User: The target is a DUF6924 domain-containing protein from Rhodobacterales: MDDETIKLIRTDYSDDTSWEALTEVATRENAIGFAGEFDLVEDPELDGMEPADLAERFPDDVILLIADDHAFSDQTWPILCYDTESDREFRVPAKDAWGVESNLGTGNMDFEEMLGMTDEDGVFMVPA

The starting nanobody, numbered sequentially along its chain: QVQLQESGGGLVQAGGSLRLSCAASGTISSINWAGWYRQAPGKEREFVATIMGKRMILYADSVKGRFTISRDNAKNTVYLQMNSLKPEDTAVYYCAVLIPGPTGRGGAKEYWGQGTQVTVSS

The predicted pose of the binder on its target:
């Protein structure tokens, strides 16, 4: 997990404007100068695909970020962060997606530690 | 619950040093994320420094090379060493920490201290 850019995969194709807005926020430079870097994946064949099926399509990736219908239905754009090895997940608002790359993608925290930073609704918290 | 107590602020001459401490008390499993923020009169609160996980440390550009954040998990305390202080560093400094819920999964909460005044005279 040390050289590969984390994929941000689109699985809802109902509204291109929502996808463009979500990805702009997820890659926007924050107040402390960090921006998420993601391999943005669009393929209409992925429409509606479940995380486990995506893991079969992307077998070299341990962590997948998934912009699904739920992500587009909420103003915070809660992206699904899926661990293909343990079949566990949490949500991360698009504005905070950089924290997944910076901590989980680098090995600074493991998945259990990231789950420890989720609120009562299972949403990952990045203070400030 | 959890309470944070900042200390170490005060009045100092430009070029001087201060060390801020932020001690957490109460029911605490771990501190995986901690940060320092400051608010000068008439300005919005701004980020100063953060420490996350094993080795992620970030600083605002205005303090890089002068300030050092550190953490002592045995004491549940976060520090900010401030060197080469300037009048523009004058502000109330706040610490914030993220404490995991009792199960270590979900229920994390963000706690803020009451603030400590730092005044740097020219």
């Amino acid at each position: 997990m040390d050289d590969e850019t984390i994929k941000l995969i689109r699985t809802d194709y109902s509204d291109d404007t929502s996808w463009e807005a979500l990805t702009e926020v997820a890659t926007r430079e924050n107040a402390i100068g960090f921006a998420g870097e993601f391999d943005l994946v669009e393929d209409p064949e992925l429409d509606g695909m479940e995380p486990a099926d995506l893991a079969e399509r992307f077998p070299d990736d341990v962590i997948l970020l998934i912009a699904d219908d739920h992500a587009f239905s909420d103003q915070t754009w809660p992206i699904l962060c899926y661990d293909t090895e343990s079949d566990r997940e949490f949500r991360v608002p698009a504005k905070d997606a950089w924290g997944v790359e910076s901590n989980l993608g680098t090995g600074n925290m493991d998945f259990e530690e990231m789950l420890g930073m989720t609120d009562e609704d299972g949403v990952f918290m990045v203070p400030a | 619950q959890v309470q944070l107590q900042e200390s170490g602020g005060g009045l100092v001459q430009a070029g001087g040093s201060l060390r801020l401490s932020c001690a957490a008390s109460g029911t605490i499993s771990s501190i995986n994320w901690a940060g320092w923020y400051r608010q000068a009169p008439g300005k919005e609160r701004e980020f100063v420094a953060t420490i996350m996980g094993k080795r992620m440390i970030l600083y605002a550009d205005s303090v890089k090379g002068r300030f050092t954040i550190s953490r002592d998990n045995a004491k549940n305390t976060v520090y900010l060493q401030m060197n080469s202080l300037k009048p523009e560093d004058t502000a109330v400094y706040y610490c914030a920490v993220l404490i995991p819920g009792p199960t270590g999964r979900g229920g994390a909460k963000e706690y803020w201290g009451q603030g400590t005044q730092v005044t740097v005279s020219s």

Advisor: All structures and binding outcomes here come from computational prediction rather than measurement.

User: What does G104Q/G107K do to the nanobody?

Advisor: Predicted binding is reduced, and the mutant cannot be placed reliably on the target. In the parent, these CDR3 glycines form backbone hydrogen bonds, Gly104 with the target's Gly116, and Gly107 with its Thr118 and Asp119. Long side chains may hinder that close approach, though either change could be responsible. The parent stays.

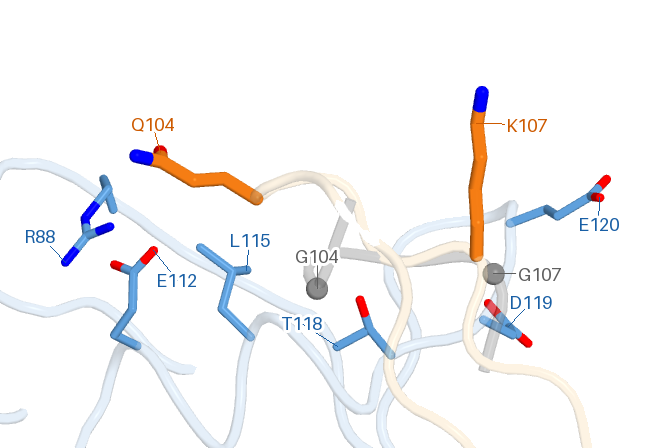
G104Q and G107K near target Arg88, Glu112, Leu115, Thr118, Asp119 and Glu120, with old side chains gray, new ones orange and target residues blue. Here and below, any dashes link polar atoms that lie close in one sampled model; some don't hold up in repeat predictions, and the text doesn't count them.

User: How about R55S/G106P?

Advisor: The pair is predicted to be beneficial and becomes the parent. In CDR2, Ser55 keeps the backbone hydrogen bond to target Asn108 but lacks the arginine's bond to Thr106. In CDR3, Pro106 trades the glycine's hydrogen bonds with target Leu115 and Thr118 for packing against Glu120 and Gly122, while binder Gly101 gains a backbone bond with target Gly116. Proline may steady the loop, but its contribution cannot be separated from the serine's.

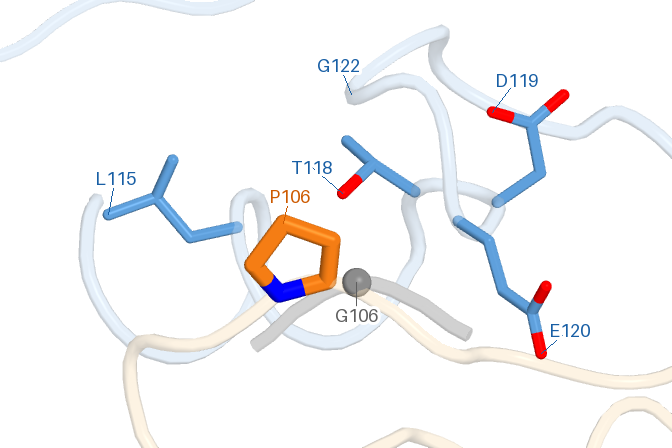
G106P beside target Leu115, Thr118, Asp119, Glu120 and Gly122.

User: And G53P, in CDR2?

Advisor: The predicted effect is neutral, so it is not adopted. Either residue only grazes target Asn108. The binder's Met52 and Lys54 lose backbone hydrogen bonds to that asparagine, while Lys54 bonds to it in another way, Tyr37 bonds to target Ala128 and Thr50 meets Pro127. Gains and losses may cancel.

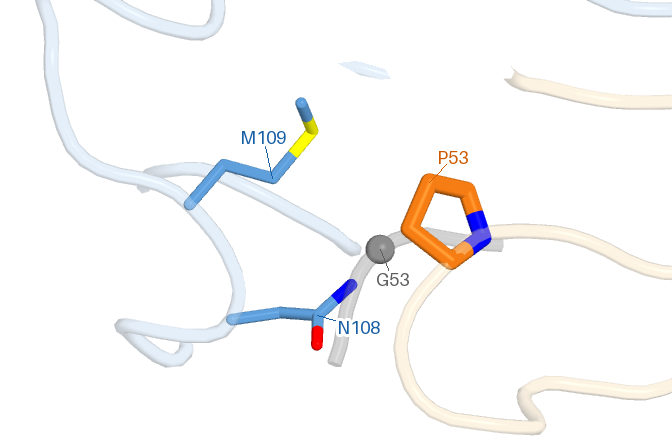
G53P with target Asn108 and Met109.

User: What happens with L98A/R105G?

Advisor: Predicted affinity falls, and the parent is kept. Leu98 in CDR3 rests against the target's Met117 and Met125, whereas alanine reaches only Met117. Binder position 105 has little contact before or after, and Pro106 slips off target Gly122. Less hydrophobic packing is a plausible cause, although the new glycine could also loosen the loop.

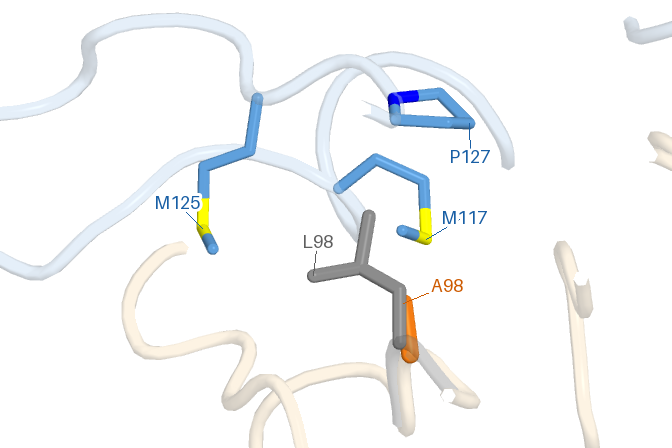
L98A with target Met117, Met125 and Pro127.

User: What about G101Y/G107P?

Advisor: This mutant is predicted to be strongly deleterious and is dropped. Gly101 and Gly107 pair with the backbone of target Gly116 and Thr118, respectively, and both bonds disappear. Tyr101 merely brushes Gly116, and Pro107, which has no amide hydrogen to donate, lies against Asp119 and Glu120 instead. The binder's Pro100 and Pro106 also lose packing, suggesting that the pair disturbs much of CDR3.

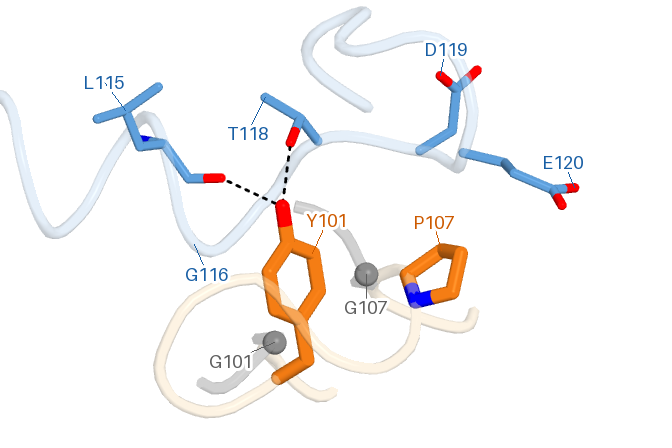
G101Y and G107P with target Leu115, Gly116, Thr118, Asp119 and Glu120.

User: What does G104T do by itself?

Advisor: It is predicted to be harmful, so Gly104 stays. The glycine's backbone hydrogen-bonds to target Glu112 in this parent, but threonine holds no lasting contact. Its branched side chain may not suit the local loop shape, and a new contact between binder Met56 and target Phe34 does not appear to compensate.

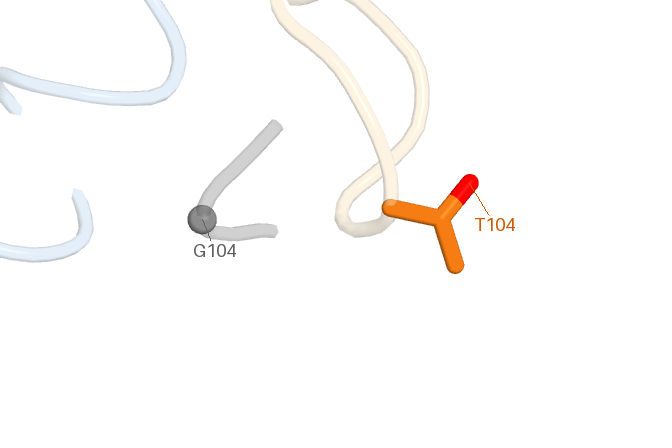
G104T with the old binder overlaid on the new pose, and no target residue near enough to draw.

User: How does N32G/P102E fare?

Advisor: Predicted affinity rises, making this the new parent. In CDR1, glycine gives up most of Asn32's contact with target Met117, and CDR3 position 102 only skims target Gly116 either way. The gains lie elsewhere: binder Trp33 and Tyr37 hydrogen-bond to the backbone of target Met125 and Ala128, and Thr50 meets Pro127, although Lys54 loses a bond to Asn108. The nanobody may settle better against the target's C-terminal stretch, through either change or both.

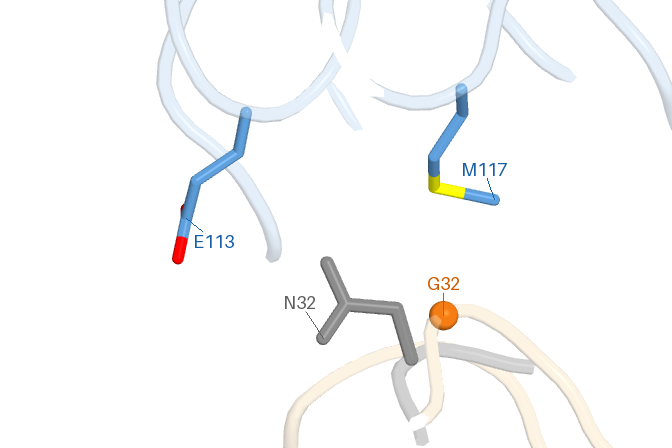
N32G near target Glu113 and Met117.

User: And G32P/R105M?

Advisor: The predicted effect is negative, and the parent stands. Pro32 restores packing with target Met117, while Met105 stays as peripheral as the arginine. However, binder Trp33 loses its bond to target Met125, and Thr50 and Met52 leave Pro127, even as Glu110 reaches it and Lys54 regains its bond to Asn108. A rigid proline might shift the neighboring tryptophan, but the methionine's role is unresolved.

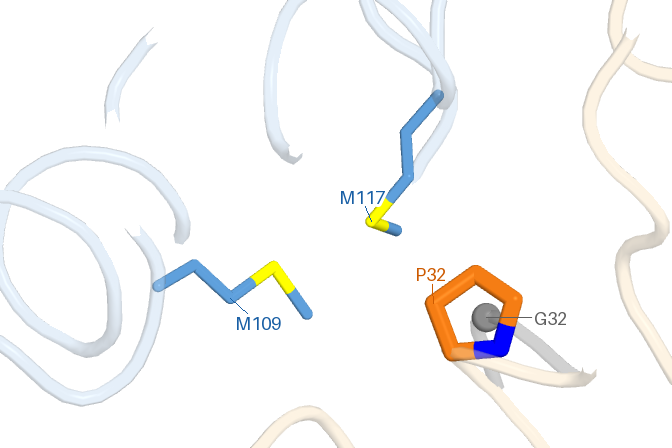
G32P with target Met109 and Met117.

User: What is the outcome for G101R?

Advisor: Predicted binding is improved, and Arg101 is carried forward. Like the glycine in this parent, it hardly contacts target Gly116. Binder Thr103 gains packing with target Glu113, while Pro106 leaves Glu120 and Gly122. A positive charge could suit this acidic target, but no salt bridge appears, so the contacts do not really explain the gain.

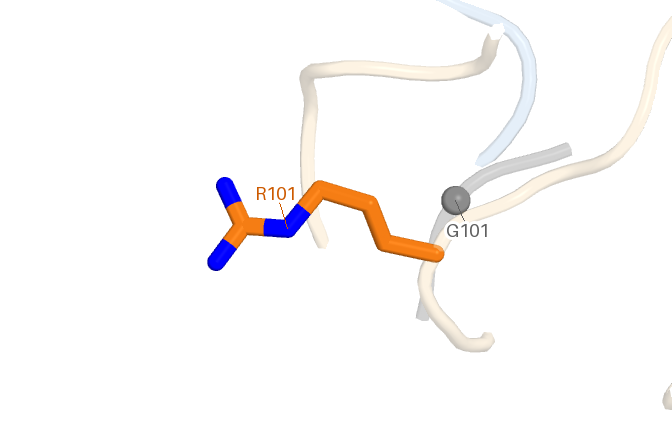
G101R, with no target residue within drawing range.

User: What about Y59W/L98F?

Advisor: Together they are predicted to be deleterious, and neither is kept. Position 59 in CDR2 still only brushes target Ile32, and Phe98 sits against Met117 as leucine does. Binder Thr50 and Pro100 even gain contacts, with target Pro127 and Met117, so the contacts leave the decline unexplained.

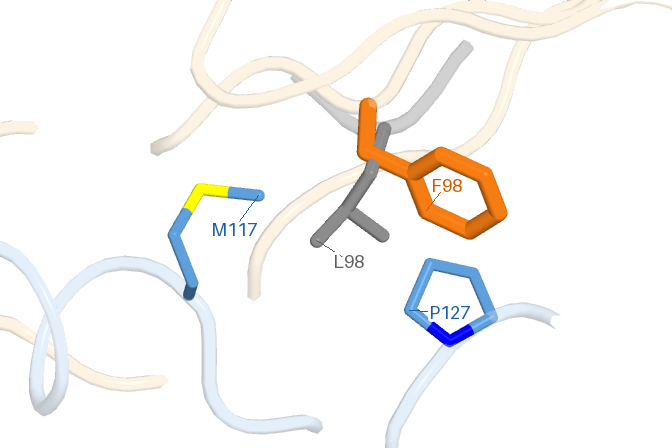
L98F with target Met117 and Pro127.

User: Does T103G make a difference?

Advisor: Predicted binding is essentially unchanged, so the parent remains. Glycine gives up the threonine's packing against target Glu112 and Glu113, and binder Gly104 loses its backbone bond with Glu112. In exchange, Arg101 pairs with the backbone of target Gly116 and Met52 reaches Phe124. CDR3 seems to have alternative ways to hold on.

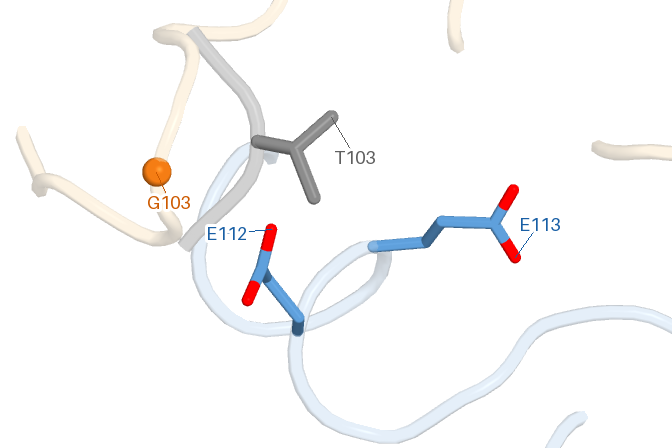
T103G beside target Glu112 and Glu113.

User: And combined, as P100A/T103G?

Advisor: This is also predicted to be neutral and is not taken forward. Ala100 only grazes target Gly116, where proline sits snugly, and the same exchange of CDR3 backbone bonds occurs. Since T103G alone makes little difference, the ring of Pro100 appears dispensable here.

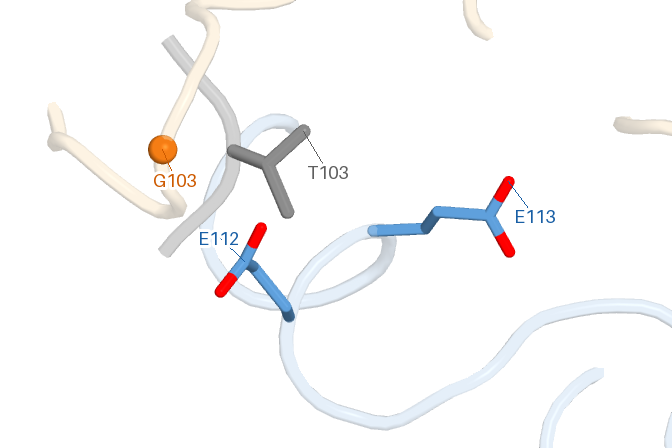
The T103G change of this pair, with target Glu112 and Glu113.

User: What does G104S do?

Advisor: It is predicted to be harmless, with no clear gain, so the parent is retained. Serine preserves the glycine's backbone bonds to target Arg88 and Glu112 and adds packing against Glu112. Set beside the threonine mutant, this suggests room for a small, unbranched side chain, although the two have different parents.

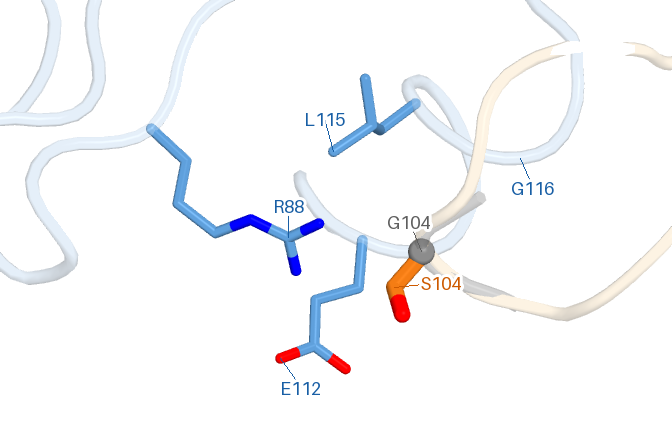
G104S among target Arg88, Glu112, Leu115 and Gly116.

User: How about W33R/M52S?

Advisor: Predicted affinity falls sharply, with no dependable binding arrangement, and the mutant is discarded. In the parent, Trp33 of CDR1 covers target Met117 and Pro127, while Met52 of CDR2 contacts both, along with Met109 and Val126. A charged residue and a small polar one probably cannot cover this hydrophobic patch, though their separate costs are unknown.

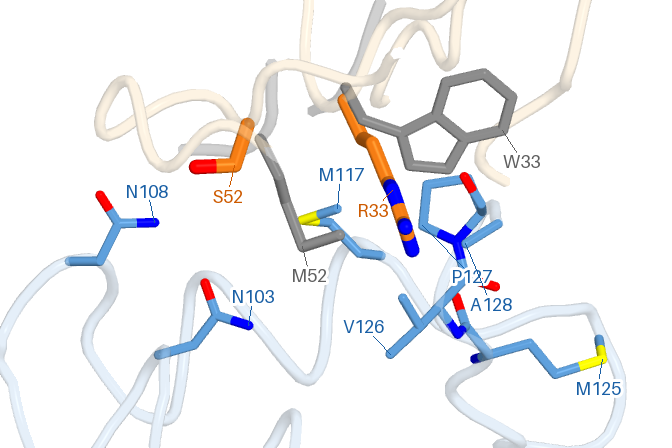
W33R and M52S overlaid on the parent's pose, with target Asn103, Asn108, Met117, Met125, Val126, Pro127 and Ala128.

User: And G32R/Y59F?

Advisor: The predicted effect is strongly negative, so the parent stays. Arg32 forms a salt bridge with target Glu113, which the glycine does not reach, but binder Thr103 loses that glutamate and Thr50 leaves target Pro127. Phe59, like tyrosine, only skims target Ile32. The arginine may displace useful contacts, or the missing tyrosine hydroxyl may matter within the nanobody.

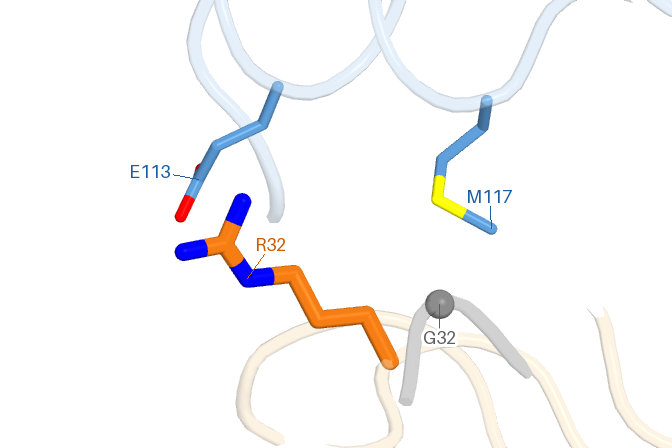
G32R with target Glu113 and Met117.

User: Which design comes out best?

Advisor: The parent carrying N32G/R55S/G101R/P102E/G106P, which has a confidently modelled interface and is predicted to bind far better than the start: QVQLQESGGGLVQAGGSLRLSCAASGTISSIGWAGWYRQAPGKEREFVATIMGKSMILYADSVKGRFTISRDNAKNTVYLQMNSLKPEDTAVYYCAVLIPRETGRPGAKEYWGQGTQVTVSS

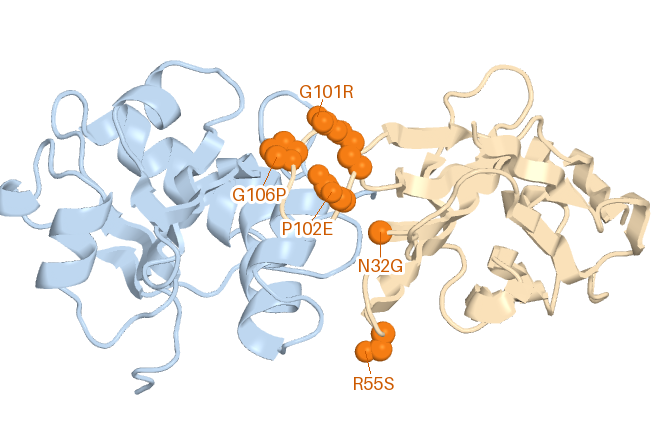
The final complex, with the target pale blue, the binder pale orange and side chains that differ from the start as orange spheres.

User: What does this target want from a binder?

Advisor: The predictions favor large hydrophobic side chains at binder positions 33 and 52, over the target's Met117 and Pro127, with Leu98 alongside. Binder Phe47, Met56 and Leu58 cover a second patch formed by target Ile32, Phe34 and Trp98, though their importance is untested.

Backbone hydrogen bonds supply much of the rest: CDR2 holds target Asn108, while binder Gly104, Gly107 and Ala108 engage target Arg88, Glu112, Thr118 and Asp119. Glycine or serine suits 104, and glycine is the safest choice at 107. Arg101 is favored, as are the pairs Gly32 with Glu102 and Ser55 with Pro106, while 53, 100 and 103 tolerate the changes tried.

The predictions argue against making the hydrophobic center polar or putting threonine at 104. Less certainly, since the changes come in pairs, they disfavor replacing Leu98, Tyr59, Arg105 or Gly107, or putting proline or arginine at 32, even when that adds a salt bridge.